# A helical minibinder against a propanediol utilization protein

The target was a propanediol utilization protein from Bacillota, with this sequence: MKKSLGLVEYKSIAKGIEATDKMLKAANVELILSTPLCPGKYISLIRGDVGAVKTAVKIGRDTGGIFTVEDFIIPNVHPQVFPALTATADVKKITSLGVVETISAVASVMAGDIAVKAANIELMEIRLARGLGGKGFVVITGEISSVKSAVQACENHLKETGQIVSATVIAAPHKELIPKLL

The starting design was a minibinder of 91 residues: SVEYTRRGIRRSLAEIAALRARIRAAERELARMGRDDPDRQALQFHIAFLKGEHERYKHRARVLMERLYNKTGDAEELGRYQAIYDAIKHV

Structure prediction before any mutation:
């Protein structure tokens, strides 16, 4: 059974924590990630059936009120997104690499889902919030043509909204680089 | 692969240890600050961020150690990693 992913971002840590508690109490959803992004910002990610996620996200948005920055739902999110978000992806083999860097955490999660749905690749990591602004990045691996296709799909969906900071493909990563990415 | 899993465990354990040391140092610095210090809130956020990272690597280490044992059946190797983890898992 495919799951949906709900995501809500707040400009108040206290309100984000309160809203996360209410989301979990209001619907049958599982908490994936709940964390500060930078001073004064907070994000919550939940998963569940689409109806439960919709209910929870609505309550989270409403509880946040004026502090809610953004909310989003990815229906039928690819299963690889979850271990990539929690740094527990089980990558079979590192071959060619793709890296997509985005302005927002939401865009990084979307990019990961887009990439893995667009081509036969493995998600290595979706990293949220590397300091200022709640930026993020996605790392993928696979055969070079698949990696190129996945990166292109991210660009096609996200570039017009200004979300892509940079994207790159490395056909044959240096052997010394590979251990640093694990 | 098994070797990727081993690499991930070792990196995670190293990060847990480093974060523990950084958190302890930052908490000592916070304890020395006056309540009116303009940098107090920034340091409190930094400590909270480091604690989140510490928990993230602890979770990763636990998952990867279980995965390694499922792949290899090597209880002695797992025990060595577990001993290191247990020594560093608490701030």
């Amino acid at each position: 059974m495919k799951k949906s992913l709900g995501l809500v971002e707040y400009k108040s840590i206290a309100k984000g924590i309160e809203a996360t508690d209410k989301m979990l109490k209001a619907a049958n959803v599982e908490l994936i990630l709940s964390t500060p992004l930078c001073p004064g910002k907070y994000i919550s990610l939940i998963r569940g059936d689409v109806g439960a996620v919709k209910t929870a996200v609505k309550i989270g948005r409403d509880t946040g009120g004026i502090f809610t920055v953004e909310d989003f739902i990815i229906p039928n999110v690819h299963p690889q997104v979850f271990p990539a978000l929690t740094a527990t992806a089980d990558v079979k083999k590192i071959t060619s690499l793709g890296v997509v860097e985005t302005i927002s955490a939401v865009a990084s999660v979307m990019a990961g889902d887009i990439a893995v749905k667009a081509a036969n690749i493995e998600l290595m990591e979706i990293r949220l919030a590397r300091g200022l602004g709640g930026k993020g990045f996605v790392v993928i691996t696979g055969e070079i043509s698949s990696v190129k296709s996945a990166v292109q799909a991210c660009e096609n969906h996200l570039k017009e909204t200004g979300q892509i900071v940079s994207a790159t493909v490395i056909a044959a990563p240096h052997k010394e680089l590979i251990p640093k990415l694990l | 692969s098994v070797e990727y899993t081993r690499r991930g465990i070792r990196r995670s354990l190293a990060e847990i240890a480093a974060l523990r040391a950084r958190i302890r140092a930052a908490e000592r610095e916070l304890a020395r600050m006056g309540r009116d210090d303009p940098d107090r809130q920034a340091l409190q956020f930094h400590i909270a961020f480091l604690k989140g990272e510490h928990e993230r690597y602890k979770h990763r280490a636990r998952v990867l150690m279980e995965r390694l044992y499922n792949k290899t059946g090597d209880a002695e190797e797992l025990g060595r990693y577990q001993a290191i983890y247990d020594a560093i898992k608490h701030v």

Let us begin with the site. On the target, a strand carrying L33 and T35 to C38 led into a loop at P39. The helical residues L85 and T86 gave way to a long loop from A87 to I94. A loop around R130 and the end of the chain, P179 to L182, completed the surface. The binder set the beginning of helix 1 against target I94 and L182, and laid helix 2 across the site from target P39 to D90.

Nothing was measured in a lab: every structure and every outcome here was computed. Each candidate carried one mutation made on the best design so far, which I will call the template.

## Helix 2 along target residues 85 to 90

The first candidate, H59L in helix 2, was predicted to bind far worse than the starting design. The histidine had only grazed target T86 and T88, yet with leucine the binder could not be placed reliably on the target. Such light contacts did not explain so large a loss, although a polar ring may have suited the neighboring threonines better than a branched hydrocarbon did.

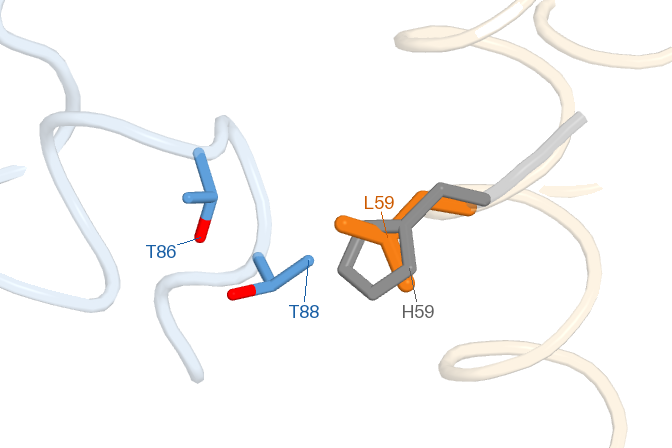
Binder mutation H59L beside target T86 and T88, with the old side chain in gray, the new one in orange and the target's residues in blue. The close-ups each come from a single predicted structure, whose polar contacts are dashed; the text goes by what most predictions agree on, which may be fewer bonds.

Two turns along the helix, R67Q came out far behind in the prediction. The arginine had formed a hydrogen bond to the backbone of target T88 and rested against D90 in a salt bridge. Glutamine is shorter and neutral, and this candidate yielded no trustworthy arrangement of the complex. The starting design apparently depended on the arginine's hold on that loop.

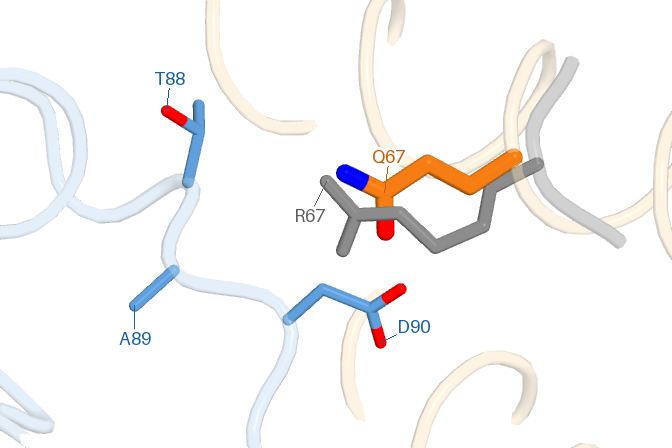
Binder mutation R67Q with target T88, A89 and D90.

With R56F, also in helix 2, predicted affinity increased greatly. The arginine had made a hydrogen bond to the backbone of target L85 and a salt bridge with E125, but it also sat near the positive charge of target R127. Phenylalanine instead nestled against target L33, T86, A87 and R130. Elsewhere, binder H59 settled onto target T86, and binder R11 bonded to the backbone of target K180 while moving near R127. The likely reading was that this patch preferred a flat, nonpolar ring to a charge with mixed neighbors. This candidate became the template.

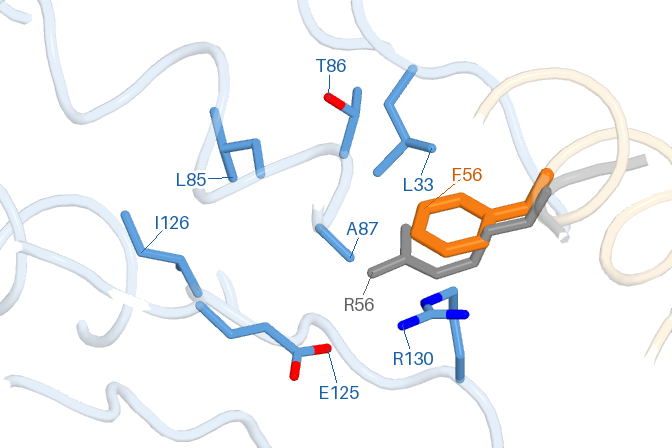
Binder mutation R56F among target L33, L85, T86, A87, E125 and R130.

On that template, R67A was computed to be unfavorable. Alanine kept no steady contact with the target, giving up both the hydrogen bond to the T88 backbone and the salt bridge with D90. Binder L64 came to lean on target T88, but this seemed a poor substitute for a long polar side chain, and the arginine stayed.

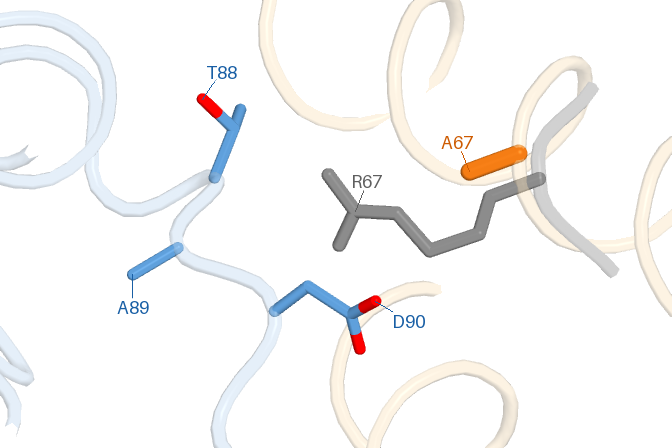
Binder mutation R67A facing target T88, A89 and D90.

## Helix 2 at target P39 and D90

The candidate carrying F45N, early in helix 2, was predicted to bind better. Phenylalanine had covered target I13, P36, C38 and P39, whereas asparagine touched only P39. Over in helix 1, binder R7 gained a contact with target P179. A small polar residue may have fitted more easily where the target's strand became a loop, but the contacts gave no clear reason for the gain. N45 joined F56 in the template.

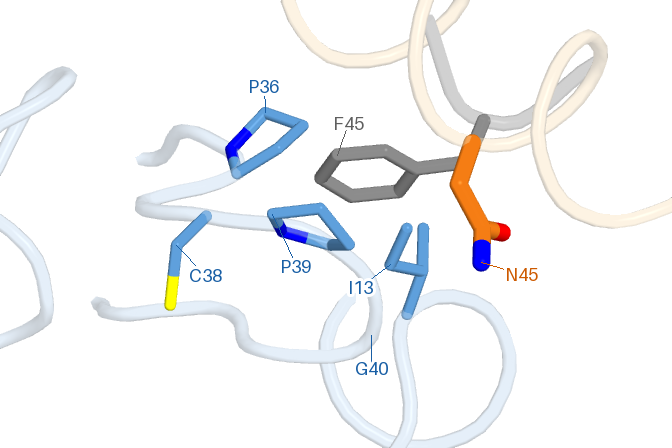
Binder mutation F45N near target I13, P36, C38, P39 and G40.

Predicted affinity decreased with R67K. Lysine preserved the positive charge but only brushed target T88 and D90, without the arginine's hydrogen bond or salt bridge. Binder L64 again met target T88, while binder N45 lost touch with target P39. Charge alone was apparently not enough, perhaps because lysine lacks the broad, forked tip with which arginine can serve neighboring partners at once.

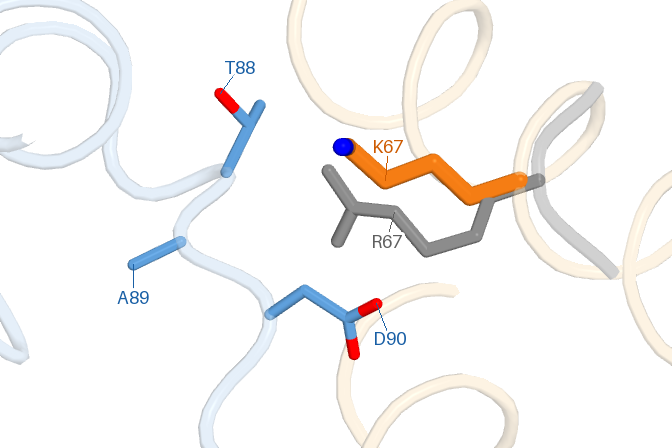
Binder mutation R67K alongside target T88, A89 and D90.

R67Q then returned on the current template, and this time it came out about level in the prediction. Glutamine lost the contact with target D90, salt bridge included, but kept the hydrogen bond to the T88 backbone. Since alanine and lysine had both lost that bond, it plausibly mattered more than the charge. Recall that the same mutation had been very costly in the starting design. F56 and N45 had both arrived since, and either or both may have made the interface more tolerant. With no gain, the template kept R67.

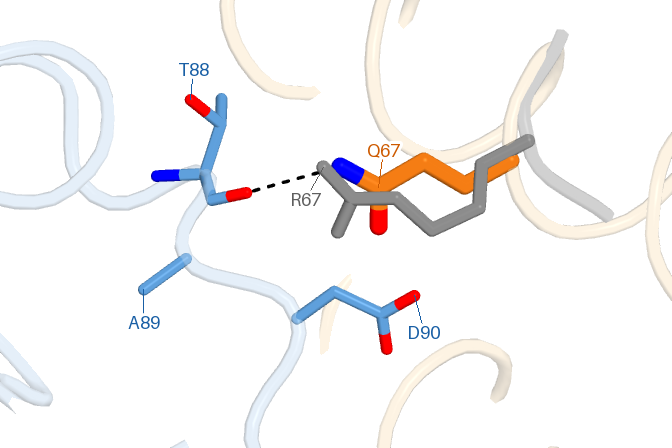
Binder mutation R67Q next to target T88, A89 and D90.

## Beside target R130

F56W was computed to be strongly unfavorable. Tryptophan still lay against target T86, A87 and R130, and it added a hydrogen bond to the L85 backbone, but it lost the phenylalanine's contact with target L33. Farther along, binder L64 met target T88 and binder R67 lost its salt bridge with target D90. The larger ring may have shifted the helix. Notice that arginine and tryptophan both bonded to target L85, and both trailed phenylalanine, which alone reached L33.

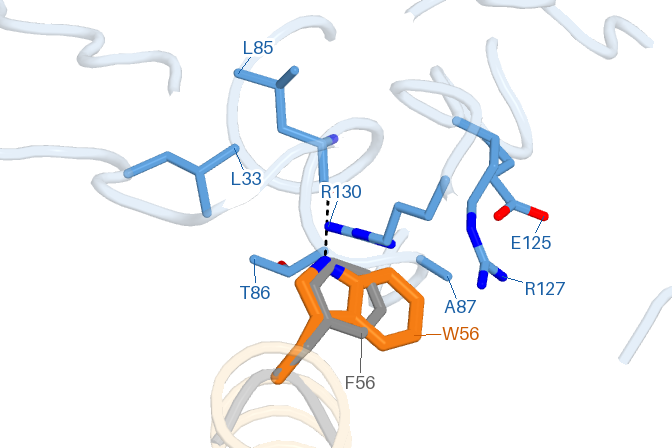
Binder mutation F56W surrounded by target L33, L85, T86, A87 and R130.

One turn earlier in helix 2, E53Q came out ahead in the prediction. In the template, glutamate had lain against target R130 and formed a salt bridge with it. Glutamine kept the contact without the charge pairing. The contacts did not account for the improvement, but a charged group is costly to strip of water, and the salt bridge may not have repaid that cost. Q53 was carried forward.

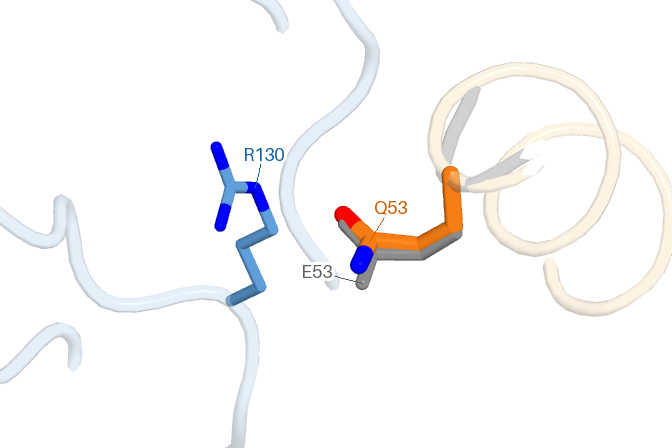
Binder mutation E53Q beside target R130.

## Along both binder helices

R22E, in helix 1, was predicted to bind worse. Neither the arginine nor the glutamate had any lasting contact with the target, so the interface offered no direct explanation. Reversing the charge may have affected the binder's own helices or its overall electrostatics. The template was unchanged.

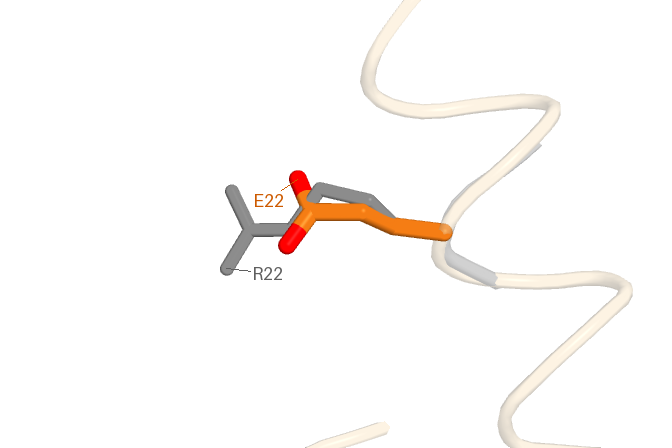
Binder mutation R22E, with no target residue near enough to be drawn.

Back in helix 2, F49Y left predicted affinity essentially where it was. Phenylalanine had rested on target R130, and tyrosine extended that footprint to target P36, L37 and C38. A wider footprint therefore did not guarantee a better prediction. Either aromatic ring seemed acceptable here, and F49 remained.

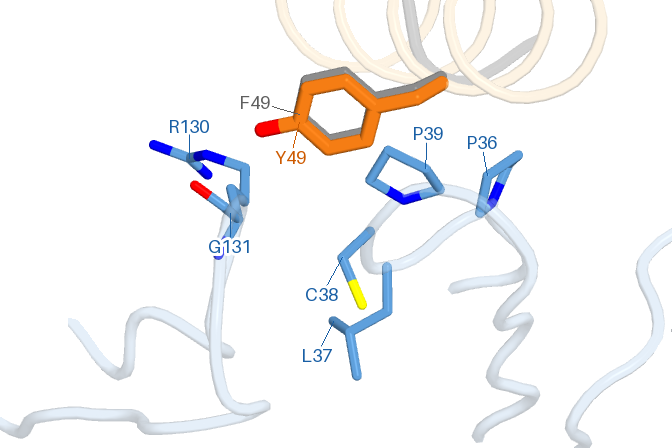
Binder mutation F49Y with target P36, L37, C38, P39, R130 and G131.

Predicted affinity decreased sharply with V63N. The valine, in helix 2, had sat against target T88, and with asparagine the binder's position on the target became uncertain. Valine can offer a nonpolar surface to a threonine's methyl group, whereas an amide in that spot may have been left short of hydrogen-bonding partners. The valine was retained.

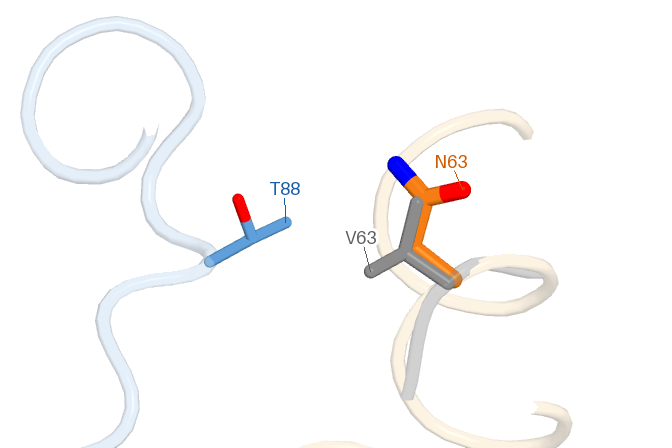
Binder mutation V63N near target T88, with the variant laid onto the earlier design's pose.

## The start of helix 1 and the target's strand

R7I, near the start of helix 1, was computed to be favorable. Isoleucine touched the same target residues as arginine had, P179 and L182. Both are nonpolar, so a compact hydrocarbon was plausibly the better match. Binder R11 also came to rest on target K180, although that brought like charges close together. I7 entered the template.

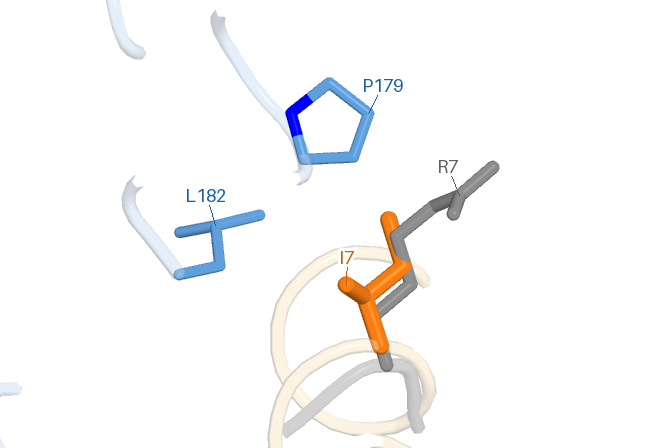
Binder mutation R7I against target P179 and L182.

The candidate with G52M, in helix 2, came out behind in the prediction. Glycine had scarcely reached T35 and P36 on the target's strand, and methionine pressed against both. Binder Y57 also gained contact and a hydrogen bond with target R130. However, binder N45 came away from target P39, and binder F49 lost the contacts it had by then made with target L37 and C38. The added bulk may have propped this part of the helix off the surface, and the glycine stayed.

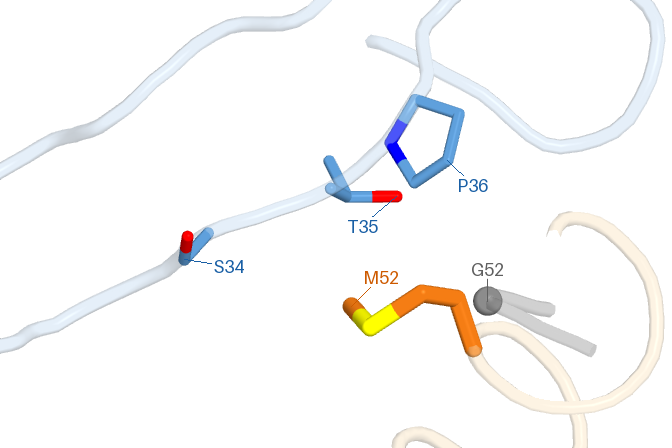
Binder mutation G52M opposite target S34, T35 and P36.

Y4K, in helix 1, was predicted to bind far worse. Tyrosine had lain against target K93, I94 and L182 and formed a hydrogen bond to the I94 backbone. Lysine still reached I94 and L182 but lost that bond and the K93 contact. The backbone hydrogen bond between binder S1 and target V91 disappeared too, and binder R11 moved away from the charge of target K180. Tyrosine's rigid ring and hydroxyl probably held this end of the binder in place, while a flexible positive side chain may have been ill suited to a loop bearing lysines of its own.

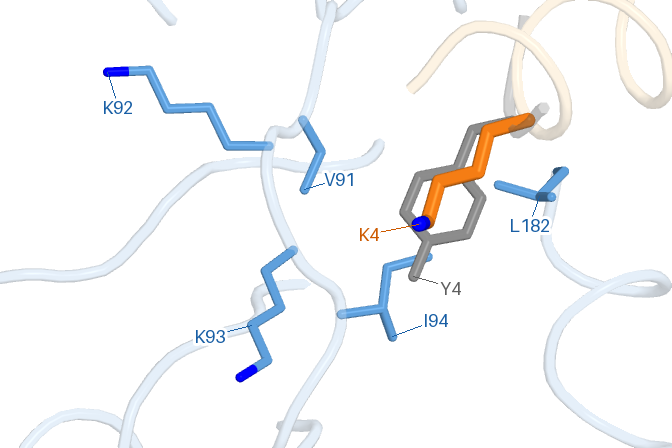
Binder mutation Y4K among target V91, K92, K93, I94 and L182.

## The whole interface

The best design overall carried R7I, F45N, E53Q and R56F. It was predicted to bind far better than the starting design, and its interface was modelled with confidence.

Its sequence was: SVEYTRIGIRRSLAEIAALRARIRAAERELARMGRDDPDRQALQNHIAFLKGQHEFYKHRARVLMERLYNKTGDAEELGRYQAIYDAIKHV

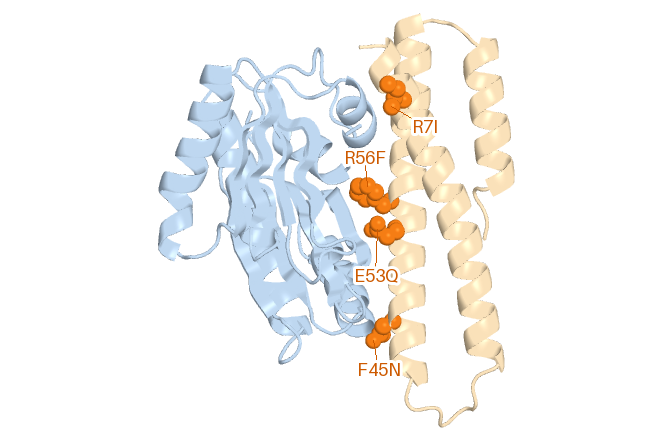
The final complex, with the target in pale blue, the binder in pale orange and the side chains that differ from the start as orange spheres.

So what did this target want from a binder? In helix 1, the predictions favored tyrosine at position 4, bonded to the backbone of target I94, and a nonpolar isoleucine at 7 against target P179 and L182. In helix 2, they favored phenylalanine at 56, reaching target L33, and a neutral glutamine at 53, which in the final model formed a hydrogen bond to target R130. Near the target's strand, they preferred a small polar asparagine at 45 and glycine at 52, and accepted phenylalanine or tyrosine at 49.

Along target T86 to D90, they favored keeping the binder's histidine at 59, valine at 63 and a side chain at 67 able to bond to the backbone of target T88, with arginine the most dependable choice. Binder R60 and K71 also held this stretch, through the backbone of target A87 and a salt bridge with D90 respectively, but were never varied.

The things to avoid, by these predictions, were extra bulk at binder positions 52 and 56, leucine at 59, a polar amide at 63, lysine at 4, alanine or lysine at 67, and a charge reversal at 22. At positions 7, 53 and 56, the predictions favored a well-fitting neutral side chain over the original charged one, even where that meant giving up a salt bridge.